# A minibinder against the tape measure chaperone

A phenylalanine projects from a helix of the tape measure chaperone, offering a flat, nonpolar ring against which another protein can rest. It belongs to a largely hydrophobic site, edged with charged residues, that was the target of a 93-residue minibinder.

Target sequence: MTREQYLTLCESLGQAPDPALLPAELEDFPEIVRVGITIYNNLLDQYVPGDLPAYIGKDKSSLPVLFEIYAITELVEKEFILNIINIFDTKAVQASKKRIEQLGKKSKTKPTTKPHSRPGGK

Starting binder: MYRRKNALVEFFLEKPPKHPSPTANLLIEGMAEQLPEYLKELEELLDEGSEEVKKEYERVKKLSKRYMKFFKKWKKKAKKAEKKMKKFEKKAQ

Structure prediction before any mutation:
């Protein structure tokens, strides 16, 4: 749940926001964290081909160019951003494996009359 | 590069996020999952390793101990916040 969604729900319920529940936004993180997330999103996705393509993470070959573009020059900064990238990459791969596993367990007995569009692709 | 995997440890020990959030939880939990693997990699290199590998192993081992204490406290805080948020979401439905 985003901060905006939480505040909207509080307003609709007539409740004051609870500071302990207020979601952190990217604005609350240091710039280096935001840059790291931006760089991660600019890396190319990799999949194993097939009927249910498995996500295998980002292609890291463009990292030197992206570091240059975002003026990331210090080893400490590069290490910081690489940690962020690796965390997101690992989590995305794990989510892909879990999703494929769940689809394999559930037979496709559900009707196919659902809307053709799926909001929130990968 | 073996040192890449611990940079976020020092950041979170120095400036932990004040409040749980999806991004904060993901980064903090991800680092806690990666530290044991990094220590294992360094430990496997100790037999052949340079003095630099030994120093890095001891440094990371010390940081990992502090970080796991922090992570345990963070998990409790994040779980409480998640339960409160789920209860709040039920009221909104």

All structures and outcomes described here came from computational prediction of the interface, and none was measured.

That ring, the target's Phe80, initially met Ala7 and Leu8 in the binder's N-terminal loop. The binder's second helix lay along the target's Phe29, Ile87, Phe88 and Lys91, while its third helix covered the target's Met1, Tyr6, Leu9, Cys10 and Leu13. Each variant was made from, and compared with, the baseline: the leading design at that point, beginning with the starting binder.

## S21W+L27E

With S21W+L27E, the binder's predicted affinity fell. Its loop residue Ser21 had rested against the target's Pro23 and Ala24, and Leu27, in its second helix, against the target's Ile87 and Phe88. The variant could not be placed reliably. Burying a carboxylate among nonpolar groups is costly, and tryptophan needs room, so either substitution might have been responsible. Both were discarded.

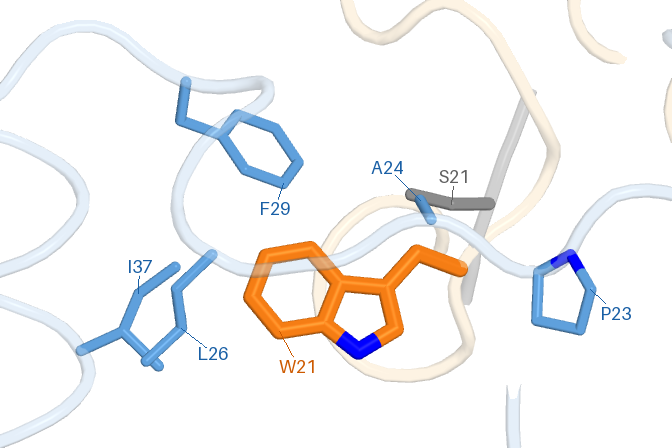
S21W near the target's Pro23, Ala24 and Phe29, with the old side chain gray, the new one orange and target residues blue. These views use one predicted model apiece and draw its polar contacts as dashes; the text follows the consensus of the predictions, so the two can differ.

## K5Y+A24I

Bearing K5Y+A24I, the binder was predicted to bind about as before. Tyr5, in its N-terminal loop, only grazed the target's Glu79 and Asn83, much as lysine had grazed Asn83. In the second helix, isoleucine turned a glancing contact with the target's Phe29 into real packing, and binder Lys84 gained a salt bridge to the target's Asp18. These additions brought no clear benefit, and the baseline stood.

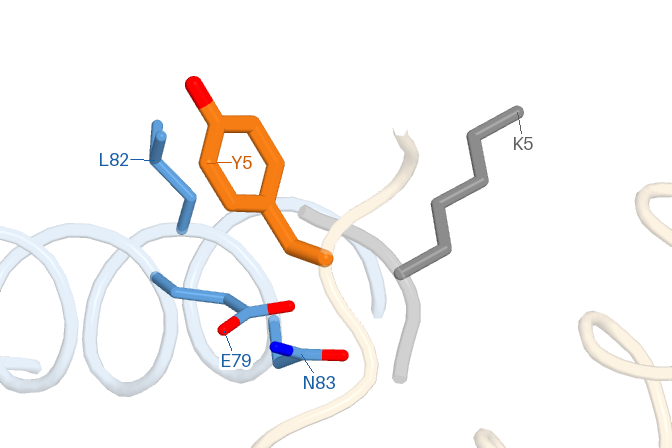
K5Y beside the target's Glu79, Leu82 and Asn83.

## P17Y

When P17Y was introduced, modelled binding was essentially unchanged. The binder's loop proline had brushed the target's Phe29. Tyrosine could in principle stack against that ring, but it found no lasting partner and was not retained.

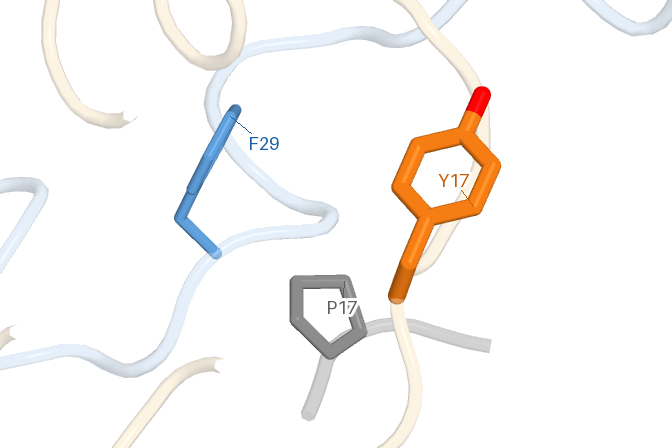
P17Y with the target's Phe29.

## S21M

S21M appeared to have little effect on predicted binding. Where the binder's serine had met the target's Pro23 and Ala24, the longer methionine lay against Ala24 and Phe29. It apparently traded one nonpolar contact for another, and serine stayed.

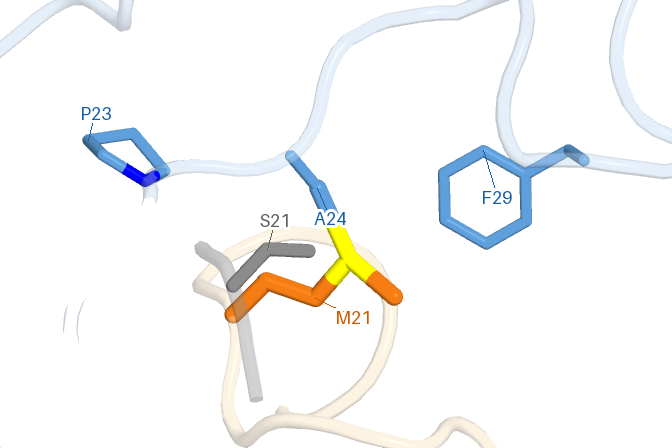
S21M among the target's Pro23, Ala24 and Phe29.

## F88Q

Computed affinity after F88Q was about the same. Phe88, in the binder's third helix, had nestled among the target's Tyr6, Leu9, Cys10 and Leu13. Polar glutamine kept no persistent contact, and binder His19 lost its hydrogen bond to the backbone of the target's Pro19. The contacts did not explain why such losses cost so little. The baseline was unchanged.

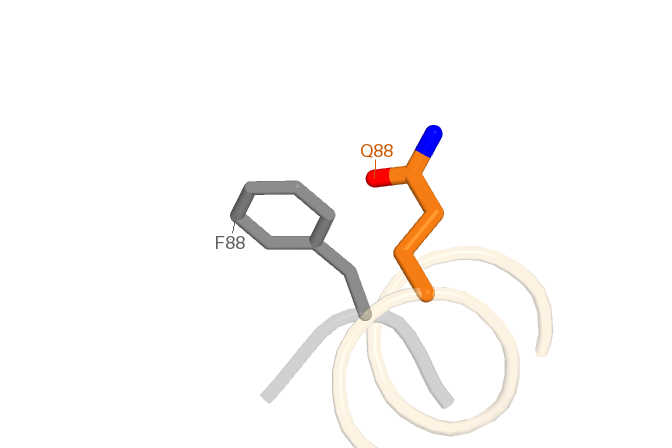
F88Q, with the old binder laid onto the new pose and no target residue near enough to draw.

## E89Q

With E89Q in the third helix, expected affinity held steady. The binder's glutamate had leaned against the target's Met1, which glutamine barely reached, and the hydrogen bond from binder His19 again disappeared. The negative charge seemed dispensable, but its removal earned no place in the baseline.

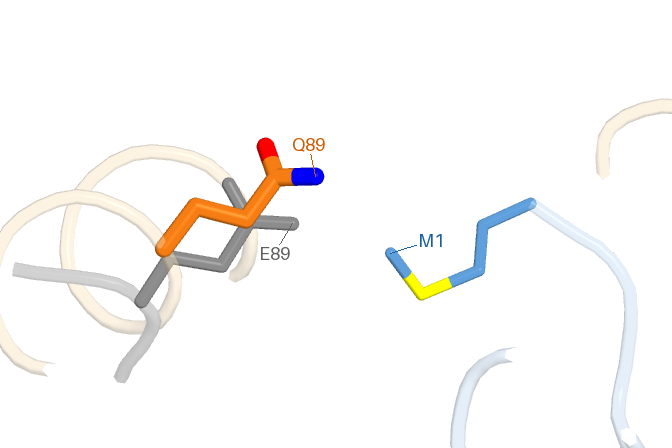
E89Q beside the target's Met1.

## P20H+Q34F

The P20H+Q34F variant was predicted to bind as readily as the baseline. Replacing the binder's loop proline, which had skimmed the target's Leu22 to Ala24, gave a backbone-to-backbone hydrogen bond with Ala24. In the second helix, phenylalanine lost glutamine's faint contact with the target's Asn86 and Ile87. Binder His19 also exchanged its hydrogen bond for packing against the target's Ala24. Gains and losses may have cancelled, and neither substitution was kept.

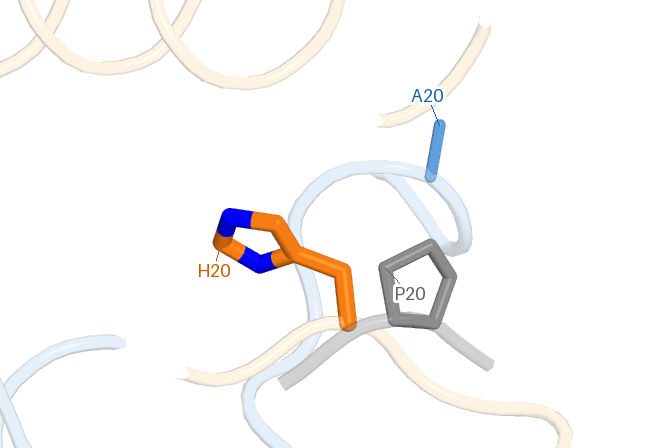
P20H near the target's Ala20.

## S21N+E89D

Introducing S21N+E89D left computed binding essentially where it was. The binder's Asn21 preserved contact with the target's Ala24 but not Pro23, while the shorter Asp89 scarcely reached the target's Met1. A salt bridge between binder Lys84 and the target's Asp18 may have compensated. The pair was set aside.

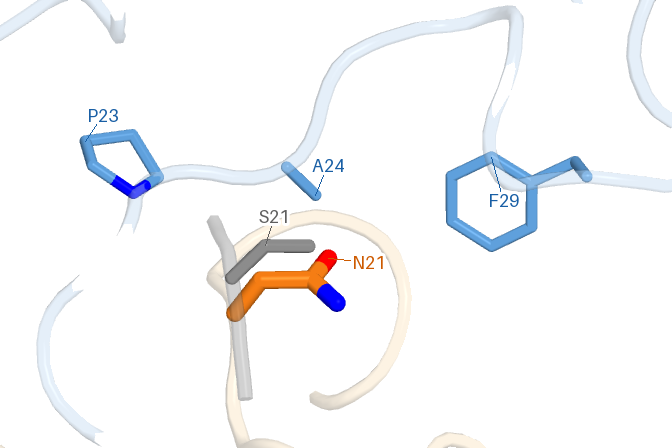
S21N with the target's Pro23, Ala24 and Phe29.

## L27A+A92V

L27A+A92V made no evident difference to predicted binding. Shortening the binder's Leu27 gave up the target's Ile87 but preserved contact with its Phe88. In the third helix, Val92 reached beyond the target's Leu9 to Ser12 and Leu13, and binder His19 and Ser21 gained hydrogen bonds to the target backbone. Leucine at position 27 was thus not indispensable in this combination, though the baseline retained it along with Ala92.

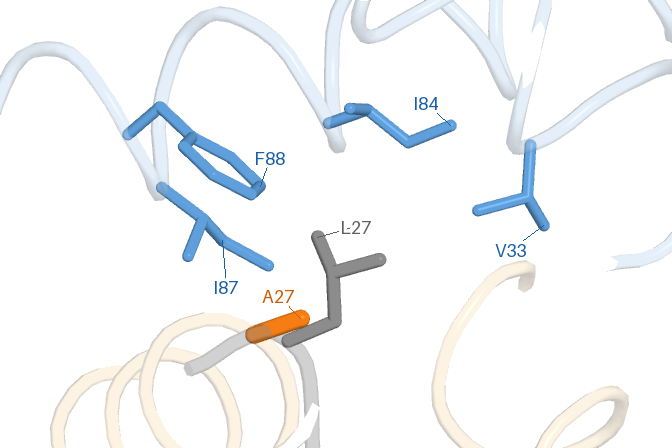
L27A facing the target's Val33, Ile84, Ile87 and Phe88.

## H19Y+F88E

Modelled affinity after H19Y+F88E was roughly unchanged. The binder's Tyr19 maintained the loop's hydrogen bond to the target's Pro19 and added packing against Pro19, Ala20 and Leu22. Its Glu88 gave up phenylalanine's close fit and merely grazed the target's Leu9, Leu13 and Gln15. Since glutamine had also been tolerated there, tyrosine need not have been offsetting a penalty. Neither substitution was adopted.

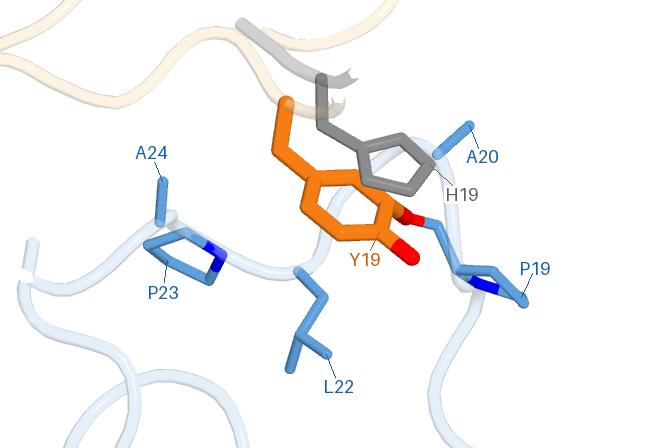
H19Y alongside the target's Pro19, Ala20 and Leu22.

## A92I

When the binder carried A92I, its predicted affinity stayed level. Isoleucine extended alanine's contact with the target's Leu9 to include Leu13. The chemistry matched, but extra bulk near the binder's C-terminus seemed to count for little, and alanine remained.

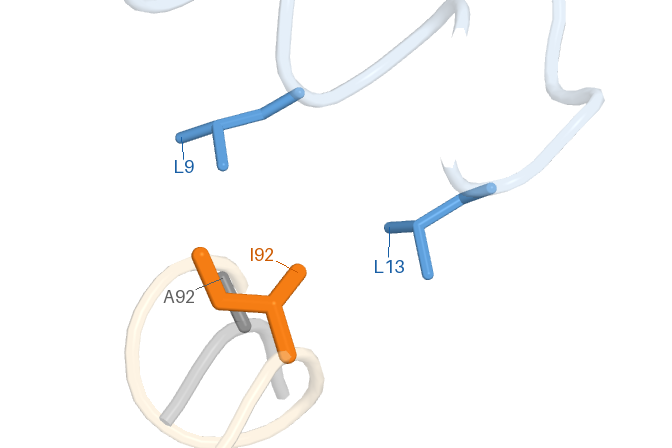
A92I against the target's Leu9 and Leu13.

## E33S+Q34L

With E33S+Q34L in its second helix, the binder was expected to bind much as before. Serine abolished the salt bridge from binder Glu33 to the target's Lys91, while leucine, like glutamine, only brushed the target's Asn86 and Ile87. The ion pair probably contributed little, as is common where water competes for the charges. The baseline stood.

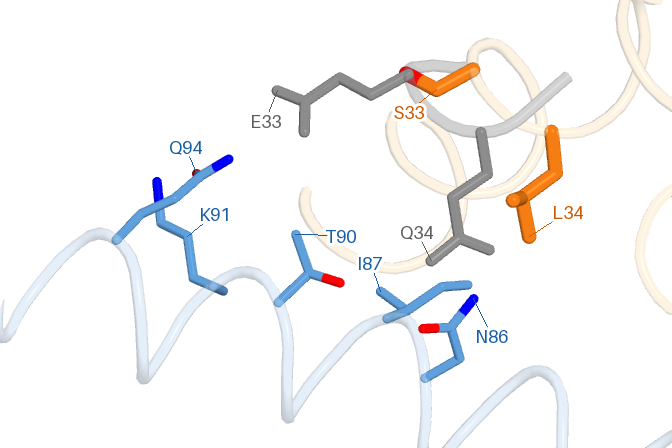
Q34L and E33S near the target's Asn86, Ile87 and Lys91.

## G30A

When G30A was introduced, predicted binding improved. Glycine, in the binder's second helix, had hardly touched the target's Ile87 and Lys91, whereas alanine's methyl group settled against Ile87. It plausibly filled a small gap, and alanine also favors a helix more than glycine does. The gain came although binder Met31 lost contact with Ile87 and binder Glu33 lost its salt bridge. This variant became the baseline.

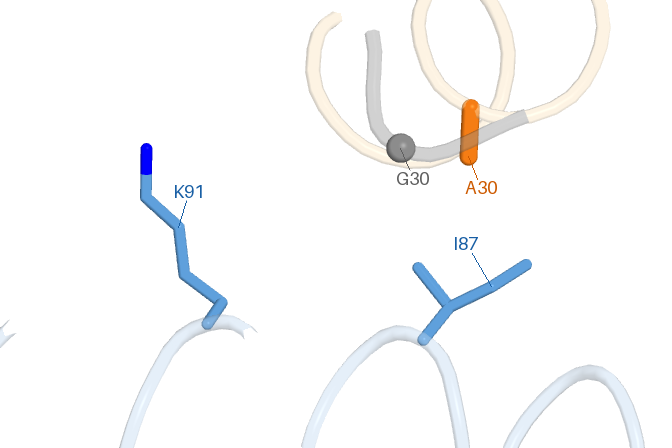
G30A with the target's Ile87 and Lys91.

## A30I

A30I appeared to impair predicted binding severely. Alanine had fitted against the target's Ile87, but with isoleucine no dependable arrangement of the complex emerged. The likely reading was steric: the gap admitted a methyl group but not a larger, branched side chain. Ala30 stayed in the binder.

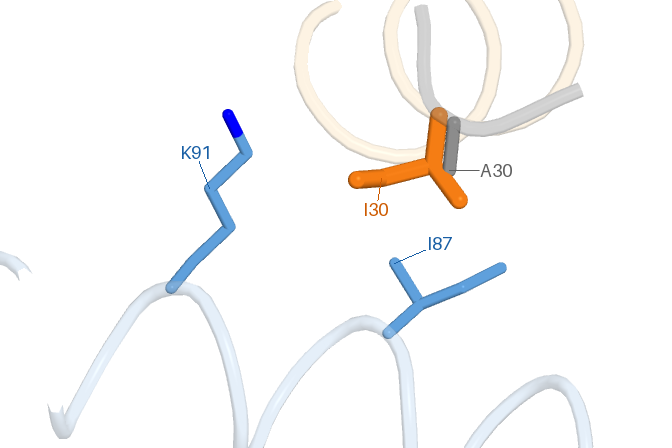
A30I beside the target's Ile87 and Lys91.

## L8F+L27V

Computed affinity after L8F+L27V was greatly reduced. In the baseline, binder Leu8 had touched the target's Phe80 and binder Leu27 the target's Ile87; the variant's position was too uncertain to assign contacts. Both replacements were hydrophobic, so shape may have mattered, whether the bulk of phenylalanine or the branching of valine near a helical backbone. Their effects could not be separated, and both were dropped.

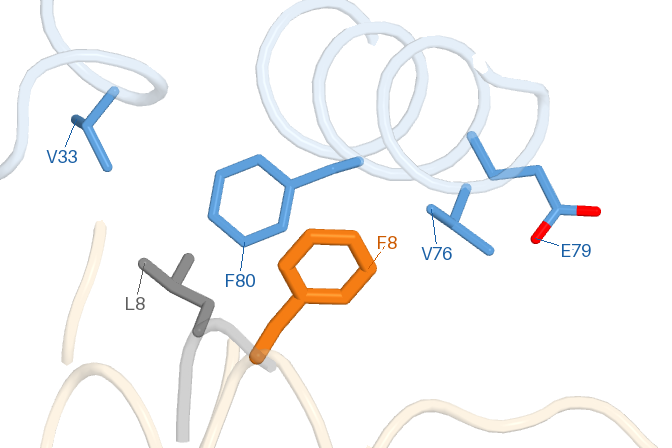
L8F, with the variant laid onto the earlier design's pose, near the target's Val33, Val76, Glu79 and Phe80.

## L8P+F11K

With L8P+F11K, expected affinity rose. Proline took over leucine's contact with the target's Phe80, while Lys11, in the binder's first helix, only skimmed the target's Pro30, where phenylalanine had rested. Farther along, binder His19 and Ser21 gained hydrogen bonds to the backbone of the target's Ala20 and Ala24, and binder Pro22 met the target's Met1. The binder may have settled differently, although the same new contacts had accompanied L27A+A92V without benefit. The pair entered the baseline together.

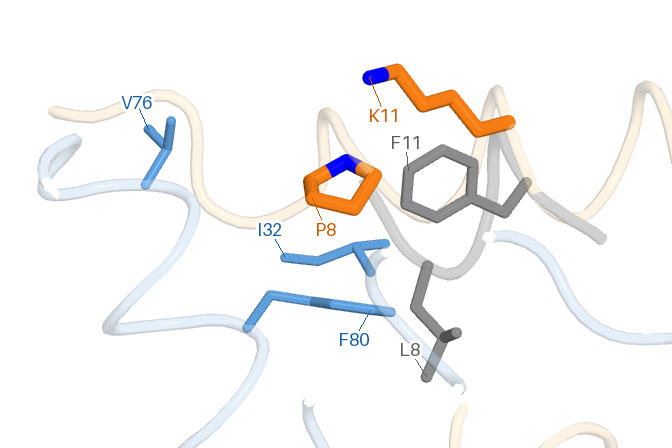
L8P and F11K near the target's Ile32, Val76 and Phe80, with the old binder laid onto the new pose.

## N6V+V9G

Carrying N6V+V9G in its N-terminal loop, the binder was predicted to bind far more readily. Asn6 had lacked a stable partner, but valine packed against the target's Phe80, while binder Pro8 left that ring. Gly9 gave up valine's slight contact with it. The binder's Lys5, Lys11 and Lys15 also gained packing against the target's Glu79, Phe80 and Phe29, respectively. Glycine's flexibility may have let the loop present a new nonpolar group to the ring, but neither substitution was tested alone. Both were carried forward.

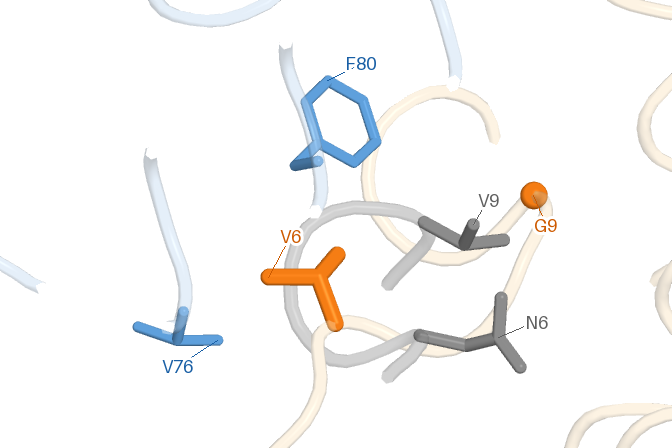
N6V and V9G near the target's Val76 and Phe80.

## V6E+K11R

When V6E+K11R was introduced, modelled binding weakened. The binder's Glu6 still touched the target's Phe80, and its Arg11, like lysine, lay against the target's Pro30, Ile32 and Phe80. Binder Ser21 lost its hydrogen bond to the target's Ala24. A carboxylate probably suited the aromatic surface less well than valine, though arginine could also have contributed. The baseline was retained.

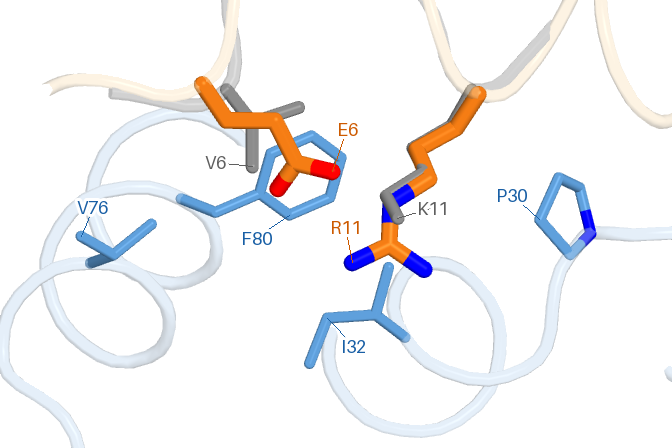
K11R and V6E among the target's Pro30, Ile32, Val76 and Phe80.

## The resulting design

The best design overall combined N6V+L8P+V9G+F11K+G30A. Its predicted binding was far better than that of the starting binder, and its interface was modelled with confidence.

Final binder: MYRRKVAPGEKFLEKPPKHPSPTANLLIEAMAEQLPEYLKELEELLDEGSEEVKKEYERVKKLSKRYMKFFKKWKKKAKKAEKKMKKFEKKAQ

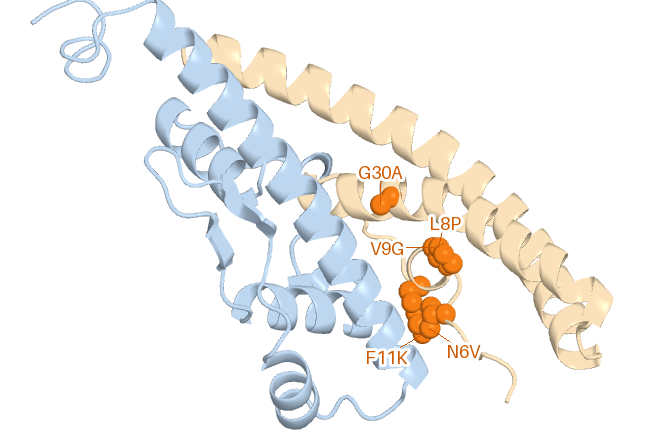
The final complex, with the target pale blue, the binder pale orange and side chains that differ from the start as orange spheres.

## What the target asked of a binder

The predictions favored close nonpolar cover of the target's Phe80 and Ile87. Around Phe80, the preferred arrangement placed binder Val6 and Lys11 against the ring, the lysine presumably through its hydrocarbon stem, with Pro8 and Gly9 in the intervening loop. Against Ile87, binder position 30 needed a small side chain: alanine outperformed glycine, and isoleucine fared far worse.

Binder Leu26 and Leu27 completed the contact with the target's Ile87 and Phe88, while binder Phe12, Thr23 and Ala24 covered the target's Phe29. Binder His19 and Ser21 supplied hydrogen bonds to the target backbone. The binder's third helix touched the target's N-terminal patch, but polar replacements at position 88 and larger ones at 92 made little predicted difference, as did losing the salt bridge at 33.

Beyond bulk at binder position 30, the predictions argued against S21W+L27E, L8F+L27V and V6E+K11R. These pairs suggested, without isolating a cause, that acidic side chains facing the target's Phe80 or Ile87 and larger rings at binder positions 8 and 21 were best avoided.